The target was a winged helix-turn-helix transcriptional regulator from Enterobacteriaceae.

Target sequence: MKKEDLTQSEMNAWRGFRRMGEVIASRIGREITQKTGLSSADFTILMQLSMDGGNHQRQCDIQTFLEWDKTRLSHQLSRMETRGLIEKKSEGGNSSFISMTDKGRLLLSVAQPVHQNGVYEHFAKWLSEEDLEAMIRITDILRNSSK

Starting binder sequence: SEVIELLRKDFGDDAKEAIEAFEKWLKSGKKYEDLIEFVQILVKLIDKNKDKEKSRKIIKAVPKVI

In silico complex, binder last:
């Protein structure tokens, strides 16, 4: 046993981080859904697909990058396919390529500016450049500590 | 415009609201908020229509004018 209790500073930082992350993400997600009908999960997957320029990725690569449970991702992709946002193409075995449809691309093109405005309005405009740099440093520390 | 022609041809009277929103977007000088409104209406129209080929044509035409 190395530490009995969190300090006040440690607890306050954790509560602030968790609460504000949840609140800000919820606000942005609601704005996206109101304007496009996309859920946050829809948007996340469409954004992931857009990152390599080909608008398609293997399902296992999407799972790895997002760090989602396999069953959660599979169900989400099936719902998105039913709605015409993505297509699945079998690669053989239990592997699939996931492609963004033209409908998915159209909705993403509208959703990205909404997301960008939301990030600015609810997060970035309230922070100094020093604050933003500190956030980047902190998140890198925490990401690397879990590897 | 190809978008208006496709909407009238393939969706008829059901496309009235979508055509009005598209024309509003053009008249506004292509303001982004009017584009969002048009896309919302277009997606609702497409989701109600079960003819995938009609939906594919209009979905491919819209990005060309954005």
């Amino acid at each position: 046993m190395k530490k009995e209790d969190l300090t006040q500073s440690e607890m306050n930082a954790w509560r602030g981080f968790r609460r504000m992350g949840e609140v800000i993400a919820s606000r942005i997600g609601r704005e996206i859904t109101q304007k496009t009908g996309l859920s946050s999960a829809d948007f996340t997957i469409l954004m992931q697909l857009s990152m390599d320029g080909g608008n398609h990725q293997r399902q296992c690569d999407i799972q790895t990058f997002l760090e989602w449970d396999k069953t959660r991702l599979s169900h989400q992709l099936s719902r998105m396919e039913t709605r015409g946002l993505i297509e699945k193409k079998s690669e053989g075995g239990n592997s699939s390529f996931i492609s963004m449809t033209d409908k998915g691309r159209l909705l993403l093109s509208v959703a990205q500016p909404v997301h960008q405005n939301g990030v600015y309005e609810h997060f970035a405009k309230w922070l100094s450049e020093e604050d933003l740099e500190a956030m980047i440093r902190i998140t890198d520390i925490l990401r690397n500590s879990s590897k | 415009s190809e978008v208006i022609e496709l909407l009238r041809k393939d969706f008829g009277d059901d496309a009235k609201e979508a055509i009005e929103a598209f024309e509003k977007w053009l008249k506004s000088g292509k303001k982004y908020e009017d584009l969002i409104e048009f896309v919302q209406i277009l997606v609702k129209l497409i989701d109600k229509n079960k003819d995938k080929e009609k939906s594919r044509k209009i979905i491919k035409a819209v990005p060309k004018v954005i």

Every structure and binding outcome here is a computed prediction, with no measurement behind it.

## Round 1: Y32F

Y32, in the binder's third helix, hydrogen-bonded to the backbone of target S109 and V110 and rested against P113. The short version for Y32F was better predicted binding, and it became the working design. F32 lay against target V110, P113 and V114, while binder I59 picked up target L106. A fully nonpolar ring probably suited this hydrophobic patch well enough to outweigh the lost hydrogen bonds.

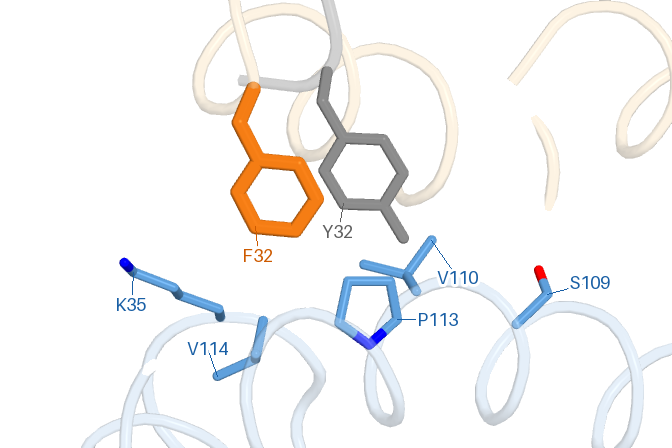
Y32F, with the old side chain in gray, the new one in orange, and target K35, S109, V110, P113 and V114 in blue. Only one of the repeated predictions is pictured each time, with dashes for its possible hydrogen bonds; some don't hold up in repeat predictions, and the text doesn't count them.

## Round 2: I36E

Binder I36, a turn further along helix 3, sat against target K35 and V110. With I36E, the binder was expected to bind less tightly than the working design. No reliable pose emerged. Burying a charge beside V110 probably cost more than any pairing with K35 could repay.

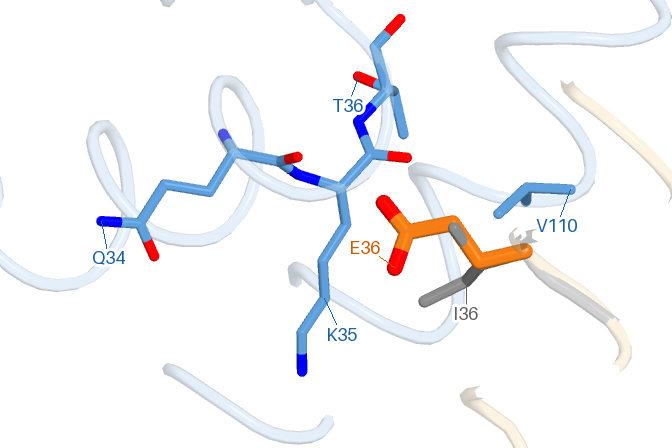
I36E overlaid on the earlier pose, near target Q34, K35, T36 and V110.

## Round 3: L42V+D47L

In binder helix 3, L42 grazed target L106, and D47 formed a salt bridge with target K103. The bottom line on L42V+D47L was far poorer predicted binding. The variant could not be placed with confidence. Leucine cannot make the salt bridge, a plausible cause, but neither change was tried alone.

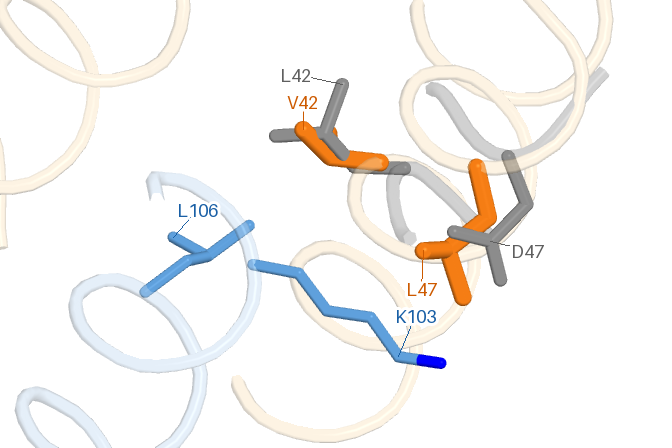
L42V+D47L overlaid on the earlier pose, with target K103 and L106.

## Round 4: K52Q

K52, in binder helix 4, made only glancing contact with target E87. K52Q seemed not to matter for predicted binding and was not kept. Q52 had no stable target contact, suggesting that the lysine's charge had contributed little.

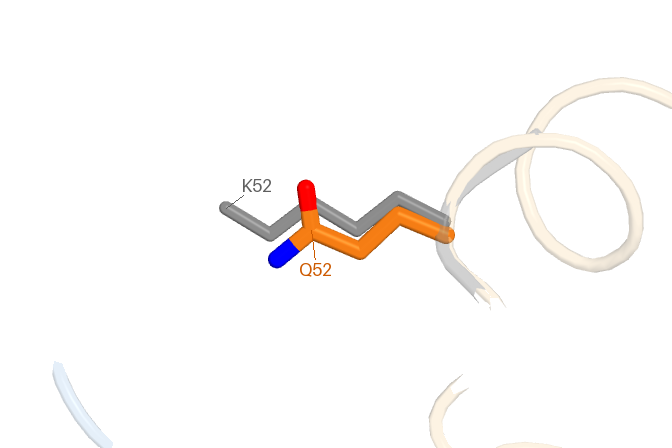
K52Q, with the old binder overlaid on the new pose and no target residue close enough to draw.

## Round 5: V43E

Binder V43, in helix 3, nestled against target L107. The V43E variant was predicted to be a looser binder than the working design. Its pose was uncertain. Despite the nearby target K103, a carboxylate was probably a poor partner for the leucine surface.

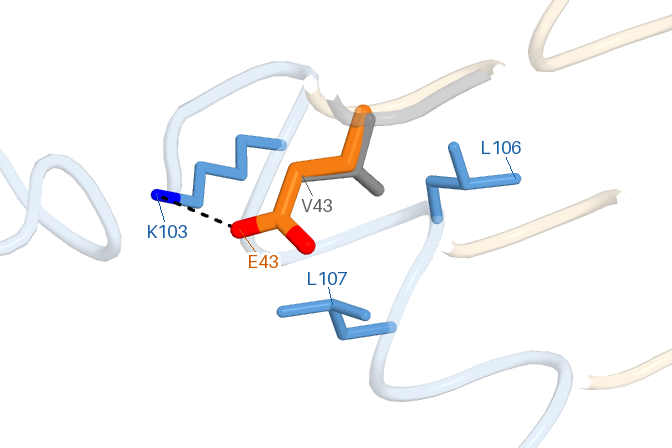
V43E beside target K103, L106 and L107.

## Round 6: V39Y+V43D

Both binder valines lay on helix 3, V39 against target L106 and V110, and V43 against target L107. In short, V39Y+V43D was predicted to bind worse. No dependable pose was found. Aspartate may have repeated the charge problem of V43E, and tyrosine may have crowded a small site, but their effects could not be separated.

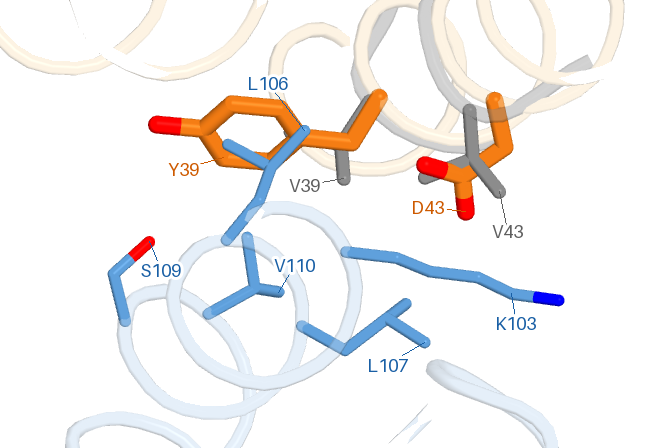
V39Y+V43D overlaid on the earlier pose, with target K103, L106, L107, S109 and V110.

## Round 7: Q40W

Binder Q40, in helix 3, had hydrogen-bonded to the backbone of target K35 at the start, but in the working design it only brushed Q34 and K35. With Q40W, binding was expected to weaken. The binder's placement became uncertain. A bulky ring may have fitted poorly where a slender amide could approach the target backbone.

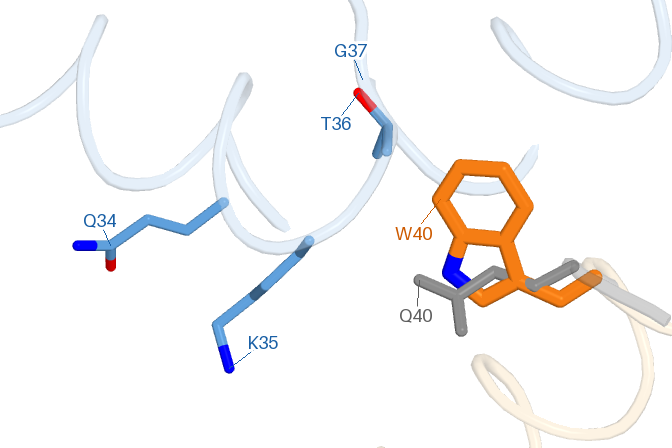
Q40W beside target Q34, K35, T36 and G37.

## Round 8: L6I

L6, in binder helix 1, had no lasting contact with the target. The bottom line on L6I was that predicted binding was unaffected, and the working design stood. I6 also stayed off the interface, which probably explained why this conservative swap was neutral.

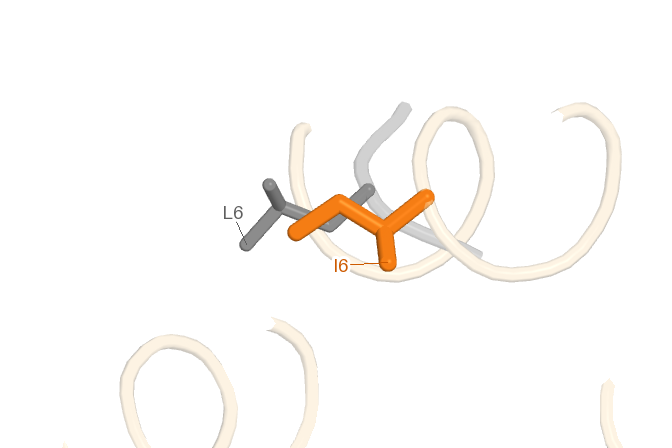
L6I, with no target residue near enough to show.

## Round 9: F32L+V39E

On binder helix 3, F32 covered target V110, P113 and V114, and V39 met target L106 and V110. F32L+V39E seemed to hurt predicted binding badly. There was no trustworthy pose to inspect. Leucine may have covered less of the patch than the ring, and glutamate would have put charge against nonpolar side chains; either or both could have been responsible.

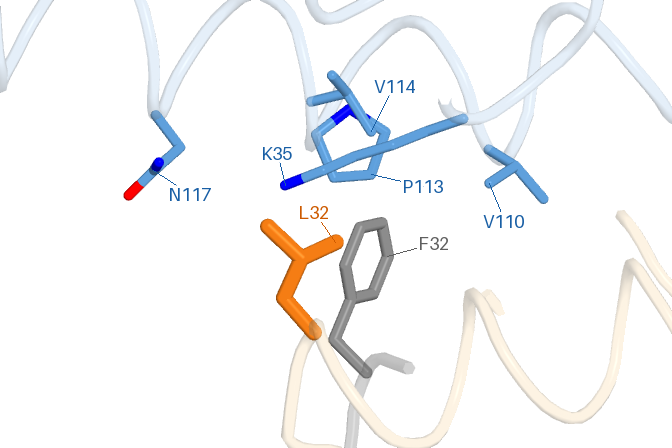
F32L with target K35, V110, P113, V114 and N117.

## Round 10: V43Y+I66F

Binder V43 contacted target L107 from helix 3, whereas I66, in the binder's terminal loop, had no regular target partner. V43Y+I66F was modelled as a far looser binder than the working design. No clear pose resulted. Crowding by tyrosine at the interface was a reasonable suspicion, though a cost from F66 could not be excluded.

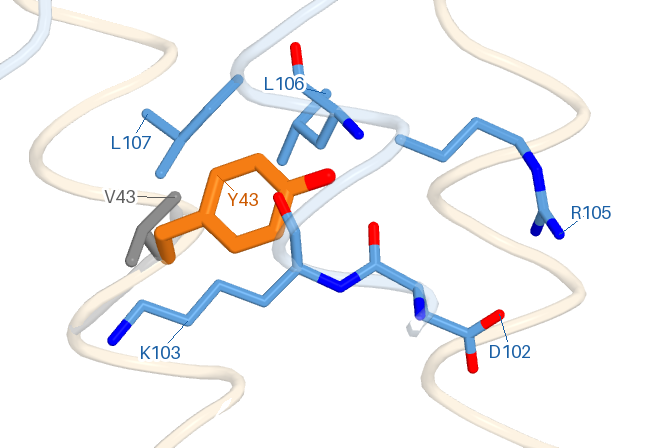
V43Y overlaid on the earlier pose, among target D102, K103, R105, L106 and L107.

## Round 11: L42I

Binder L42, in helix 3, only just reached target L106. The short version for L42I was no real change in predicted binding, so it was left out. I42 touched L106 just as lightly, and binder I59 lost its contact with that residue. Position 42 appeared peripheral enough to accept a differently branched side chain.

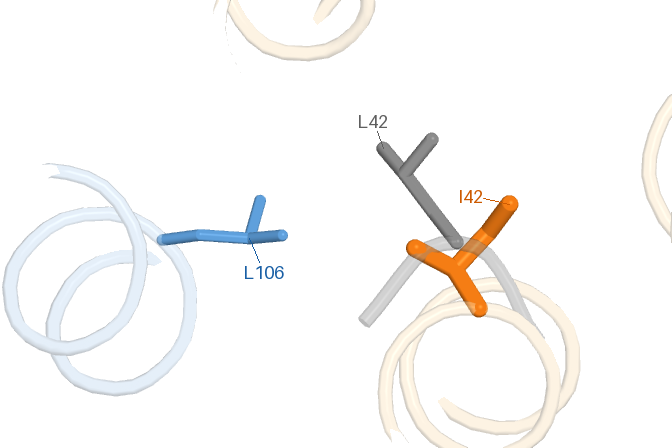
L42I next to target L106.

## Round 12: R56K+I59E

In binder helix 4, R56 skimmed target D102, and I59 leaned on target D102 and L106. With R56K+I59E, the binder was expected to bind about as tightly, and neither change was kept. K56 still skimmed D102, E59 lay against target D102 and K103, and binder V62 now met L106. That new contact may have offset the loss of the isoleucine.

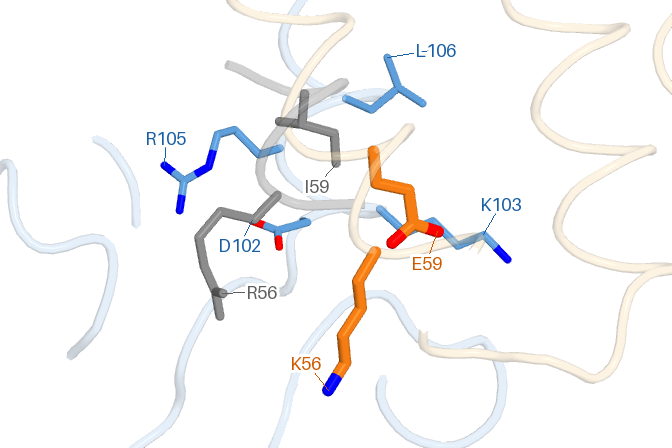
R56K+I59E with target D102, K103, R105 and L106.

## Round 13: D47E

Binder D47, in helix 3, was salt-bridged to target K103. The verdict on D47E was poorer predicted binding. E47 kept the bridge and also lay against K103, so the contacts did not explain the loss. The longer, more flexible side chain may have been costlier to hold in place.

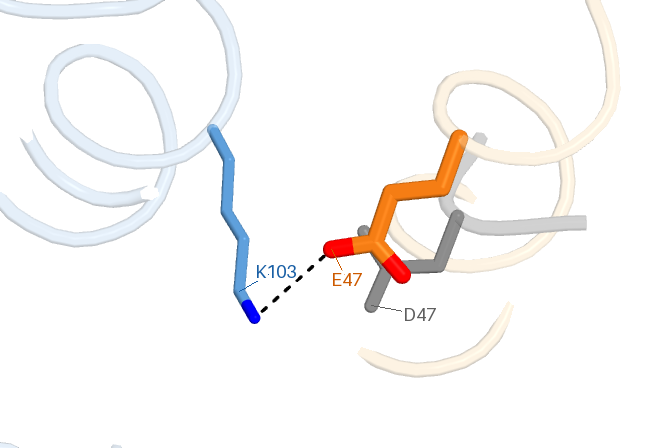
D47E facing target K103.

## Round 14: I66V

I66, the binder's last residue, made no consistent target contact. I66V appeared to make no difference to computed binding and was not adopted. V66 found no partner either, as might be expected for a small trim to a loop outside the interface.

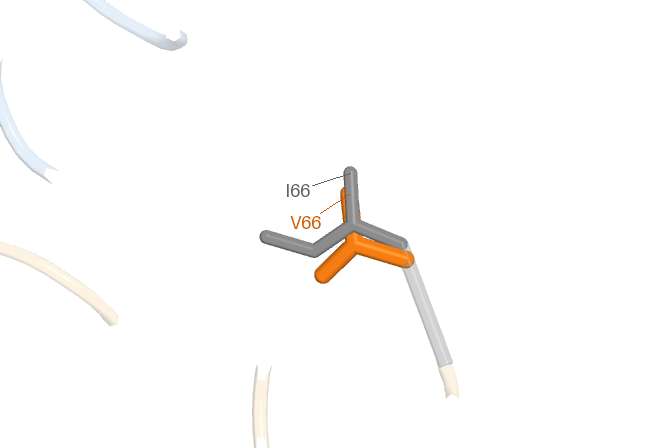
I66V, with the old binder overlaid on the new pose and no target residue within drawing range.

## Round 15: I59Y+V65A

In binder helix 4, I59 rested on target D102 and L106, while V65 had no stable contact with the target. I59Y+V65A was predicted to bind far more tightly, and both changes joined Y32F in the working design.

Y59 spanned target D102, K103 and L106, and A65 remained off the interface. Binder V62 gained target L106, while binder V43 lost target L107. The ring's broader coverage was a plausible source of the gain, but neither change was tested alone, and alanine could have helped by favoring the helix.

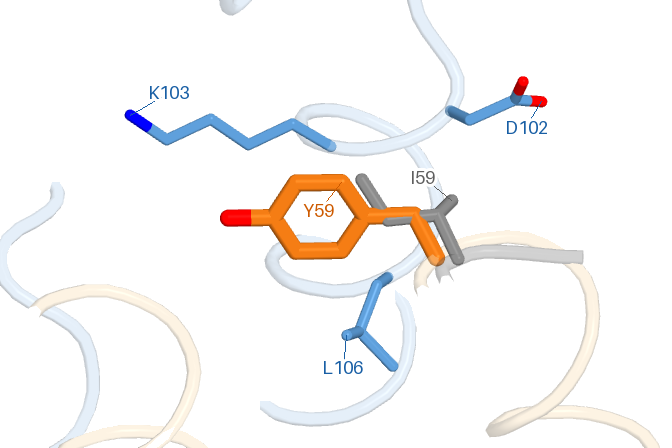
I59Y with target D102, K103 and L106, the old binder overlaid on the new pose.

## Round 16: Y59W

Binder Y59 lay across target D102, K103 and L106 from helix 4. In short, Y59W was predicted to bind far worse than the working design. W59 touched the same residues, but binder V39 lost target V110 and binder K60 lost target D102. The larger ring may have shifted the binder enough to loosen contacts on both helices.

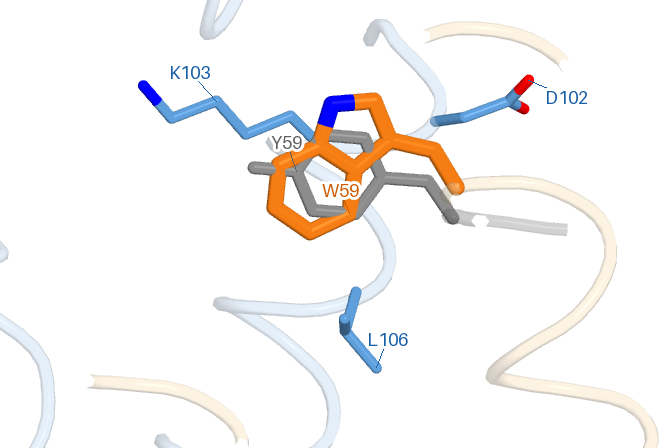
Y59W against target D102, K103 and L106.

## Round 17: Q40E

In the working design, binder Q40 on helix 3 now hydrogen-bonded to the backbone of target Q34 and K35. With Q40E, the binder was expected to bind much less tightly. E40 made no lasting target contact. Glutamate is about the size of glutamine, but its charged side chain cannot donate hydrogen bonds and was probably repelled by backbone carbonyls. Together with Q40W, this suggested a need for a slim hydrogen-bond donor.

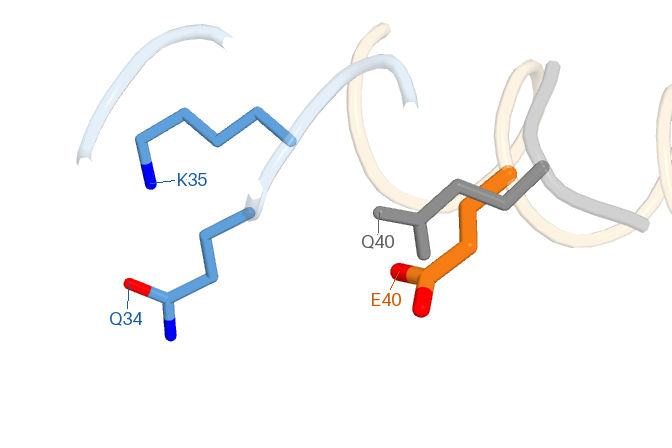
Q40E beside target Q34 and K35.

## Round 18: P63L

P63, in binder helix 4, had only slight contact with target L106. The bottom line on P63L was improved predicted binding, and it was carried forward. L63 settled against target D102, R105 and L106, although binder K60 lost D102. Leucine probably covered surface that proline could not reach, and restoring a backbone NH may also have steadied the helix.

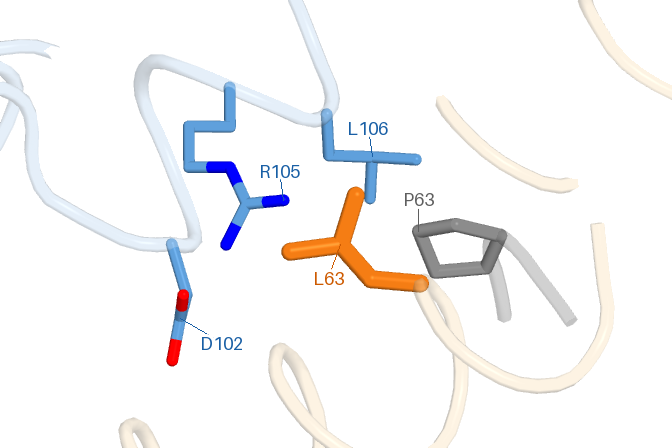
P63L with target D102, R105 and L106.

## The final design

The best design overall was Y32F+I59Y+P63L+V65A. It was predicted to bind far better than the starting binder, and its interface was modelled with confidence.

Final binder sequence: SEVIELLRKDFGDDAKEAIEAFEKWLKSGKKFEDLIEFVQILVKLIDKNKDKEKSRKIYKAVLKAI

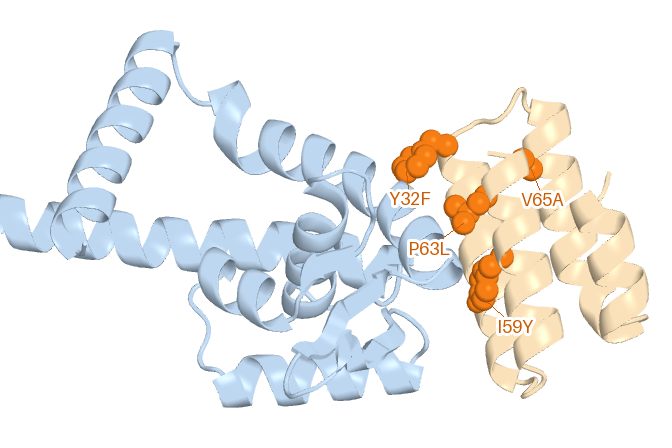
The whole final complex, with the target in pale blue, the binder in pale orange and the side chains that differ from the start as orange spheres.

## What the target wanted

The predictions favored a mostly nonpolar face on binder helices 3 and 4. On helix 3, phenylalanine did better than tyrosine at position 32, against target V110, P113 and V114. Aliphatic side chains continued that face: binder L35 on target V110, I36 on target K35, and V39 on target L106 and V110. On helix 4, binder Y59, V62 and L63 gathered around target L106, with the tyrosine also reaching D102 and K103 and the leucine reaching D102 and R105.

The favored polar contacts were specific: glutamine at binder position 40 for the backbone of target Q34 and K35, and aspartate at 47 for target K103. Even glutamate, a close relative of both, lowered predicted binding at either position.

The predictions argued against acidic side chains at binder positions 36 and 43, and against tryptophan at 40 or 59. Leucine at 32 or 47, glutamate at 39 and tyrosine at 39 or 43 were also suspect, though each appeared only in a paired change. Modest swaps at binder positions 6, 42, 52 and 66, each made alone, left predicted binding about where it was.